How does a small protein grip a greasy patch ringed with charges? That is the problem at this site on Fumarase D from Erwinia billingiae, where a helix presents leucines and a valine among lysines, an arginine and aspartates, close to the chain's N-terminus.

The target sequence is: MYLDEEKSRVIACEIGYAVLMLLKKGEPVSQENISFLLENKRTEVDDVLHKLLLKGTAQLIRNGFED

The starting design, a 94-residue helical minibinder, is: SMTIEELEEIKDELDEKLDKIVERYEKIEAKAGPRPKGPVKEALAELKEIMHIQDKLQDQVDAAIKKGDPKLVRKLLAEMRANIRAGQRILANN

Here is the predicted structure of the unmutated complex.
Amino acid sequence: MYLDEEKSRVIACEIGYAVLMLLKKGEPVSQENISFLLENKRTEVDDVLHKLLLKGTAQLIRNGFED
Amino acid sequence: SMTIEELEEIKDELDEKLDKIVERYEKIEAKAGPRPKGPVKEALAELKEIMHIQDKLQDQVDAAIKKGDPKLVRKLLAEMRANIRAGQRILANN
Repeated sequence: MYLDEEKSRVIACEIGYAVLMLLKKGEPVSQENISFLLENKRTEVDDVLHKLLLKGTAQLIRNGFED
Repeated sequence: SMTIEELEEIKDELDEKLDKIVERYEKIEAKAGPRPKGPVKEALAELKEIMHIQDKLQDQVDAAIKKGDPKLVRKLLAEMRANIRAGQRILANN
């Protein structure tokens, strides 16, 4: 699910859009702010595959890569 | 009785299984094209319902964990597991 080329491109676009929104508003670009925007976007999306992707992306940003 | 931390590990395992179901769904959908027929069309629709149910259960489990209600978390995880198994059965037949 989360690392094929198409999903990775969509994930990057969603994160990039969130960053651009934060910069436009003058708010800090942080893991918490990005995650919050991604979770809020889920209320605007009808496709369950996209909802799950946004939830997973927000969790990835909040938790980071665990090593 | 299990701790919240142990219950979170079970949730993580079920979330990984959902990821596999989504991956398989997308491969079947891509192979079938925009107008799938017969059993494939039905399987895709059933898998999407599985995903809708699981998405809602994930939100409910997250809320129950935040409230510190391990009894509710265990109940919801059992529902999540049953839903995952239903999805896996659909995949096994297609």

Every structure here is computed rather than measured, and every outcome reflects how a model rates the predicted interface. Each trial applies script-chosen mutations to the best binder so far, the baseline.

Q: Take L18F, E26D, H52N and D55T. On binder helix 1, L18 touches target L52 and E26 pairs with target K7. On helix 2, H52 touches target V48, while D55 forms salt bridges to target R42 and K55. Is this variant predicted to be the better binder?

A: No, it is predicted to be far worse, and the baseline stays. The binder cannot be placed reliably, so the contacts cannot tell us which mutation matters.

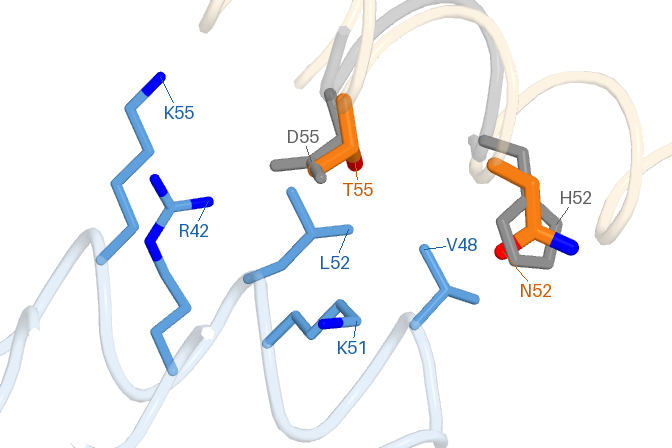
D55T and H52N near target R42, V48 and K55, with old side chains gray, new ones orange and target residues blue. Throughout, dashed lines are the polar contacts of just the one model drawn; a bond that most other predictions lack is treated as absent in the text.

Q: Next come L18V and K48E. Binder L18 rests on target L52, and K48, on helix 2, pairs with target D47 and touches V48. Is predicted binding worse than the baseline's?

A: Yes, far worse, with no dependable binding arrangement. A glutamate might repel target D47, and valine might fall short of target L52.

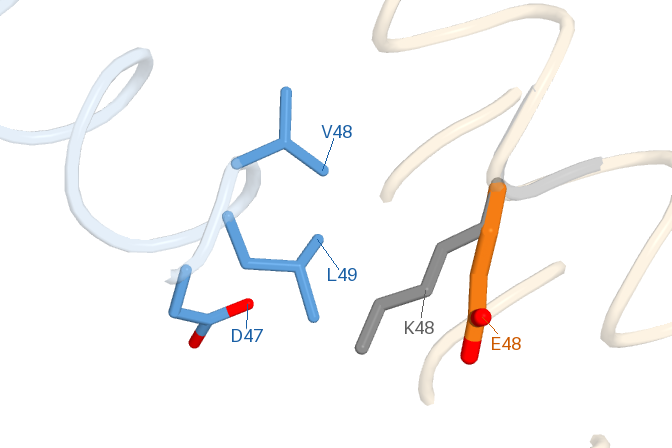
K48E laid onto the baseline's pose, beside target D47, V48 and L49.

Q: Suppose you could order D19L, E23V, D55Y and Q58W together. Binder D19 touches target M1, E23 has no steady partner, D55 bridges target R42 and K55, and Q58 hydrogen-bonds to that same lysine. Should you expect better or worse binding?

A: Worse; predicted binding drops sharply, and the binder's position becomes uncertain. Two aromatic rings may crowd target K55, though the helix 1 mutations could also be responsible.

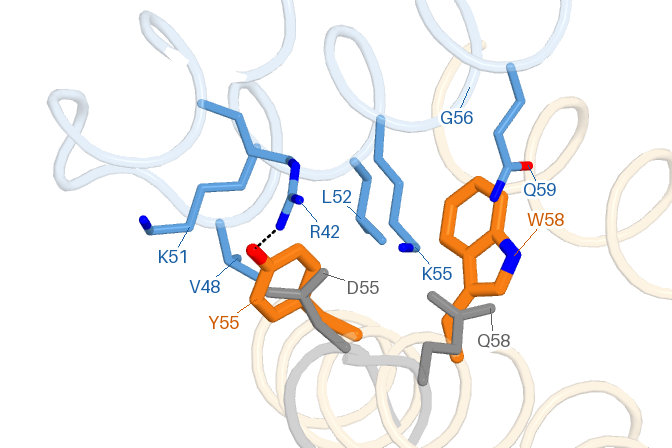
D55Y and Q58W with target R42, L52, K55 and Q59.

Q: Consider E16G, V22W, E23M and M51F. On helix 1, E16 and E23 make no lasting contact and V22 touches target L49. On helix 2, M51 covers target V48, L49 and L52. Is this predicted to bind better?

A: Yes, and it becomes the baseline. Binder W22 spreads across target M1, K7, L49, L52 and L53, M23 reaches target Y2, and F51 keeps methionine's partners, while L18 leaves target L52. Broader burial of nonpolar surface probably helps, but no mutation is isolated.

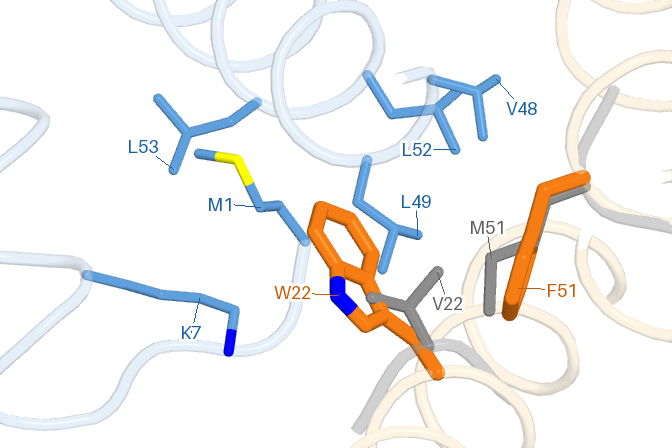
V22W and M51F with target M1, K7, V48, L49, L52 and L53.

Q: Now try D19N and Q58H. In this baseline, D19 lies against target M1 and Y2 and hydrogen-bonds to their backbone, while Q58 bonds to target K55. Is the variant computed to bind worse?

A: Yes, much worse. Binder N19 merely touches target M1, and H58 leans on target K55, whose salt bridge to binder D55 gives way to one with D62. Losing the hydrogen bonds is a plausible cause, since a neutral amide accepts them less strongly than a carboxylate.

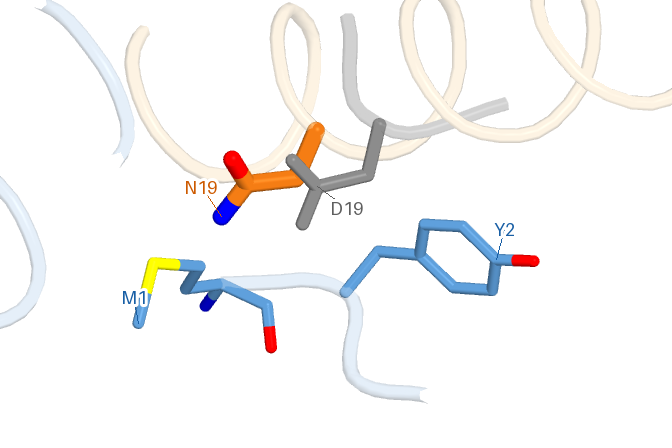
D19N beside target M1 and Y2.

Q: What about F51Y with Q58N? Binder F51 sits on target V48, L49 and L52, and Q58 hydrogen-bonds to target K55. Does predicted binding rise or fall?

A: It falls steeply, and no trustworthy pose emerges. Tyrosine may bury a hydroxyl among side chains that cannot hydrogen-bond to it, and asparagine may be too short to reach the lysine.

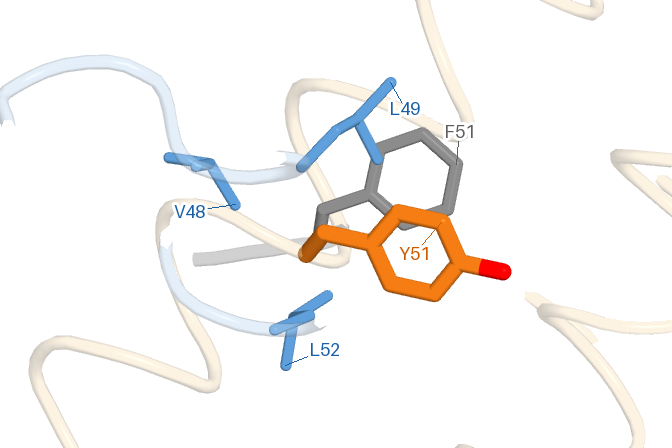
F51Y with target V48, L49 and L52.

Q: Take W22Y and D59Q. Binder W22 spans the target's leucines, M1 and K7, while D59, on helix 2, forms salt bridges to target R42 and K55. Is this the better binder in the model?

A: No, it is far worse. The binder shifts, with Y22 keeping only target L52 and the new glutamine grazing target K51. A smaller ring and a missing charge probably loosen both helices at once.

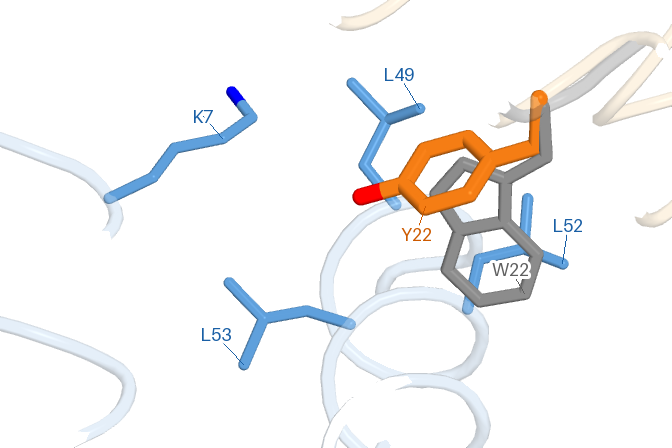
W22Y, with the old binder laid onto the new pose, near target K7, L49, L52 and L53.

Q: Here are W22V, H52S, L76A and G87A. Binder W22 covers the target's leucines and H52 touches target V48, while L76 and G87, on helix 3, have no regular target contact. Is predicted binding worse?

A: Yes, worse. Binder V22 reaches only target L49, S52 hardly meets target V48, and D55 loses its bonds to target K55. Reduced coverage of the patch likely contributes, although binder L18 returns to target L52.

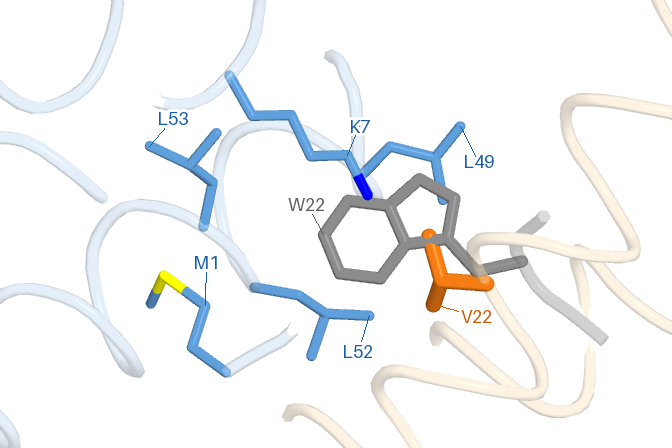
W22V with target M1, K7, L49, L52 and L53.

Q: Suppose W22V comes with D55V instead. Binder W22 lies across the leucine patch, and D55 bridges target R42 and K55 while touching L52. Would you expect better or worse binding?

A: Neither; the prediction is about the same, and the baseline stays. Binder V22 only brushes the target, but V55 nestles against target V48, K51 and L52 and makes a backbone hydrogen bond to R42. A nonpolar residue at binder position 55 may make up for the missing tryptophan.

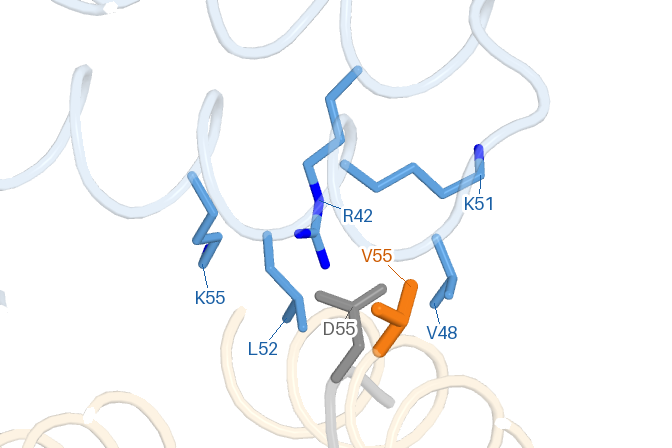
D55V with target R42, V48, K51, L52 and K55.

Q: Consider E9A and K20I on helix 1, with N93Q on helix 3. None of the old residues touches the target consistently. Is the variant predicted to bind better?

A: Yes, and all three enter the baseline. The new residues make no steady contact either, so the interface contacts do not explain the gain.

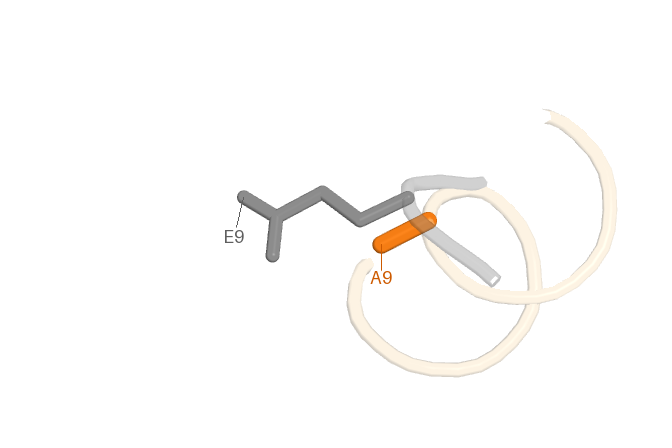
E9A, with no target residue close enough to draw.

Q: Next are E26L and D59N. Binder E26 pairs with target K7 but lies near the like-charged target D4, and D59 bridges target R42 and K55. Is modelled binding worse than the baseline's?

A: Yes, by a wide margin. The binder moves, L26 meets target M1, Y2 and K7, and N59 has no stable partner. This echoes the D59Q variant and suggests that the carboxylate holds the pose, though neither trial changes it alone.

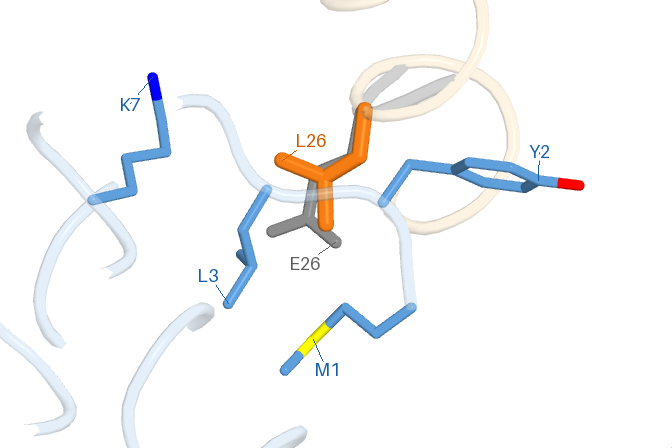
E26L, with the old binder laid onto the new pose, near target M1, Y2 and K7.

Q: Imagine ordering W22I with M23D. Binder W22 now contacts target M1, L49, L52 and L53, and M23 rests on target Y2. Should binding be expected to improve or drop?

A: It is predicted to drop. Binder I22 keeps only target L49 and L52, and D23 lands near target D4. Less buried surface and repulsion between the aspartates could both contribute.

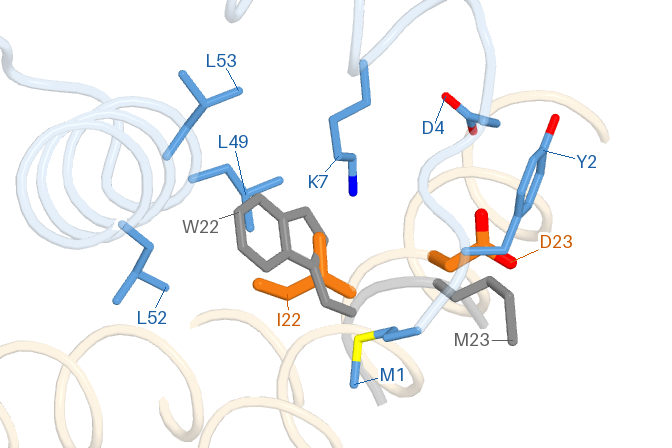
W22I and M23D with target Y2, D4, L49, L52 and L53.

Q: Take H52S and D59P, both on helix 2. Binder H52 touches target V48, and D59 pairs with target R42 and K55. Is this predicted to be the better binder?

A: No, far worse, and the model cannot settle on a placement. Proline removes the charge and lacks the backbone hydrogen that a helix needs, so it may do double damage, but H52S could share the blame.

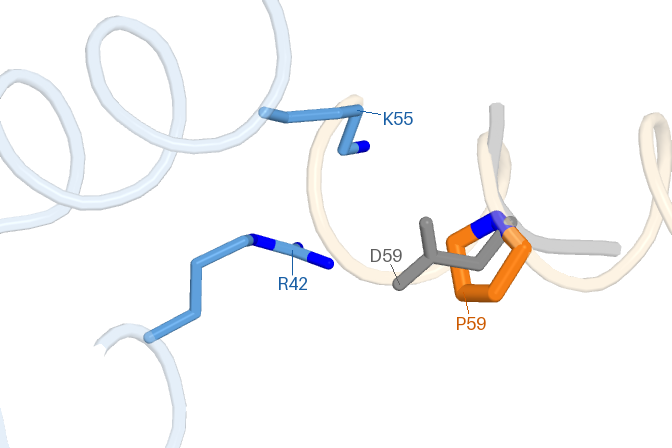
D59P laid onto the baseline's pose, beside target R42 and K55.

Q: Now consider E26K and D55L. Binder E26 pairs with target K7 close to target D4, while D55 bridges target R42 and K55 and touches L52. Is the variant predicted to bind worse?

A: No, better, and it becomes the baseline. Binder K26 lies against target L49, L55 fits against target K51 and L52, and D19 takes over the salt bridge to target K7. Leucine probably extends the nonpolar contact, as valine seems to there, and lysine may relieve repulsion from target D4. Their shares cannot be separated.

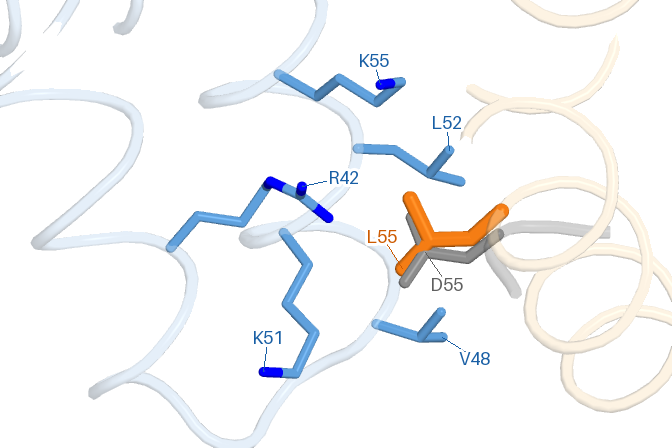
D55L with target R42, V48, K51, L52 and K55.

Q: What of D15S and G16L on helix 1? Binder D15 grazes target Q59, and G16 just reaches target Y2. Does computed binding get better or worse?

A: Worse. Binder L16 does settle on target Y2, while S15 has no lasting partner. An added nonpolar contact is no guarantee of a gain, and the contacts leave this loss unexplained.

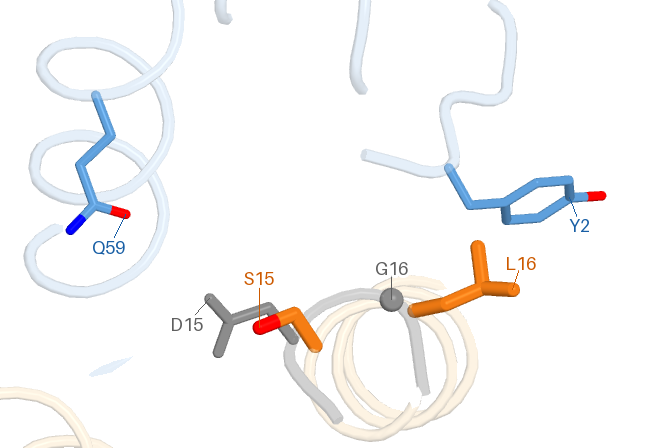
G16L and D15S with target Y2 and Q59.

Q: Try W22I with R74Q. Binder W22 contacts target K7, L49, L52 and L53 and hydrogen-bonds to the L49 backbone, while R74, on helix 3, has no steady target partner. Is this predicted to bind better?

A: No, worse. Binder I22 touches only target L49, and M23 loses target L3, D4 and K7. Isoleucine is the likelier cause, having neither tryptophan's broad face nor its hydrogen-bond donor.

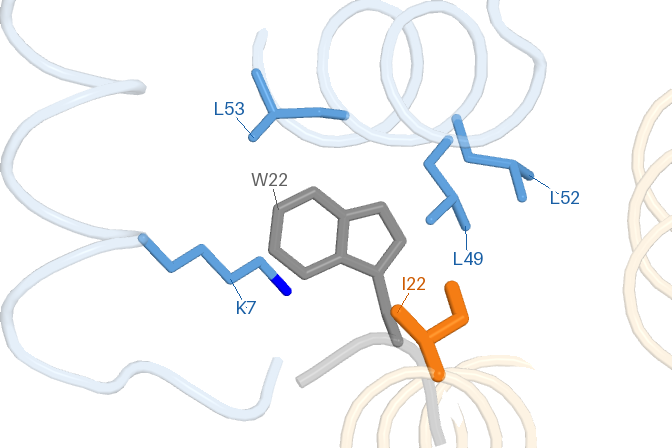
W22I with target K7, L49, L52 and L53.

Q: Consider D19V, M23Y and H52S. Binder D19 bonds to the target's Y2 backbone and pairs with K7, M23 lies along target Y2, L3, D4 and K7, and H52 touches target V48. Is predicted binding worse?

A: Yes, far worse, with no reliable pose to inspect. Valine cannot make aspartate's polar bonds, and a rigid tyrosine may fit the target's N-terminal loop less well than flexible methionine.

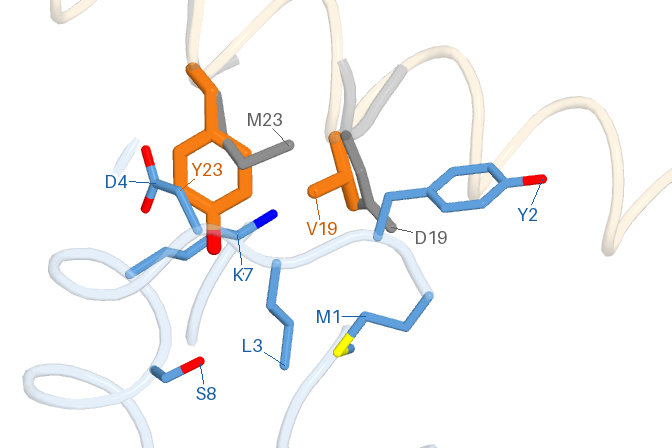
M23Y and D19V laid onto the baseline's pose, near target Y2, L3, D4 and K7.

The best design carries E9A, E16G, K20I, V22W, E23M, E26K, M51F, D55L and N93Q, and is predicted to bind far better than the start.

Its sequence is: SMTIEELEAIKDELDGKLDIIWMRYKKIEAKAGPRPKGPVKEALAELKEIFHIQLKLQDQVDAAIKKGDPKLVRKLLAEMRANIRAGQRILAQN

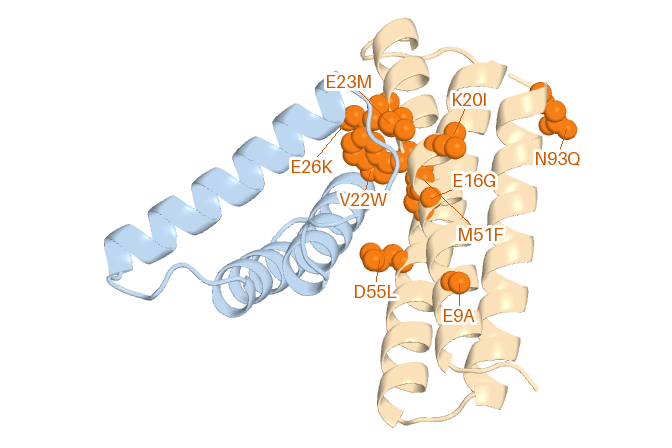
The whole final complex, with the target pale blue, the binder pale orange and side chains that differ from the start as orange spheres.

So what does this target want? The predictions favor a broad nonpolar cover for target V48, L49, L52 and L53: tryptophan at binder position 22, phenylalanine at 51 and leucine at 55, supported by L18, Y25, K26 and H52. Along the target's N-terminus, they favor a flexible methionine at binder position 23 and an aspartate at 19 that can engage both the backbone and target K7.

At the rim, the predictions favor keeping binder D59 opposite target R42 and K55, binder Q58 and D62 beside that lysine, and binder K48 opposite target D47. Not every salt bridge needs saving, since those of binder E26 and D55 are given up in a predicted gain. Because mutations always come in groups, the cautions are inferences: avoid shrinking binder position 22, removing the charge at 19 or 59, adding a hydroxyl at 51, putting proline in helix 2, or placing acids next to target D4 and D47.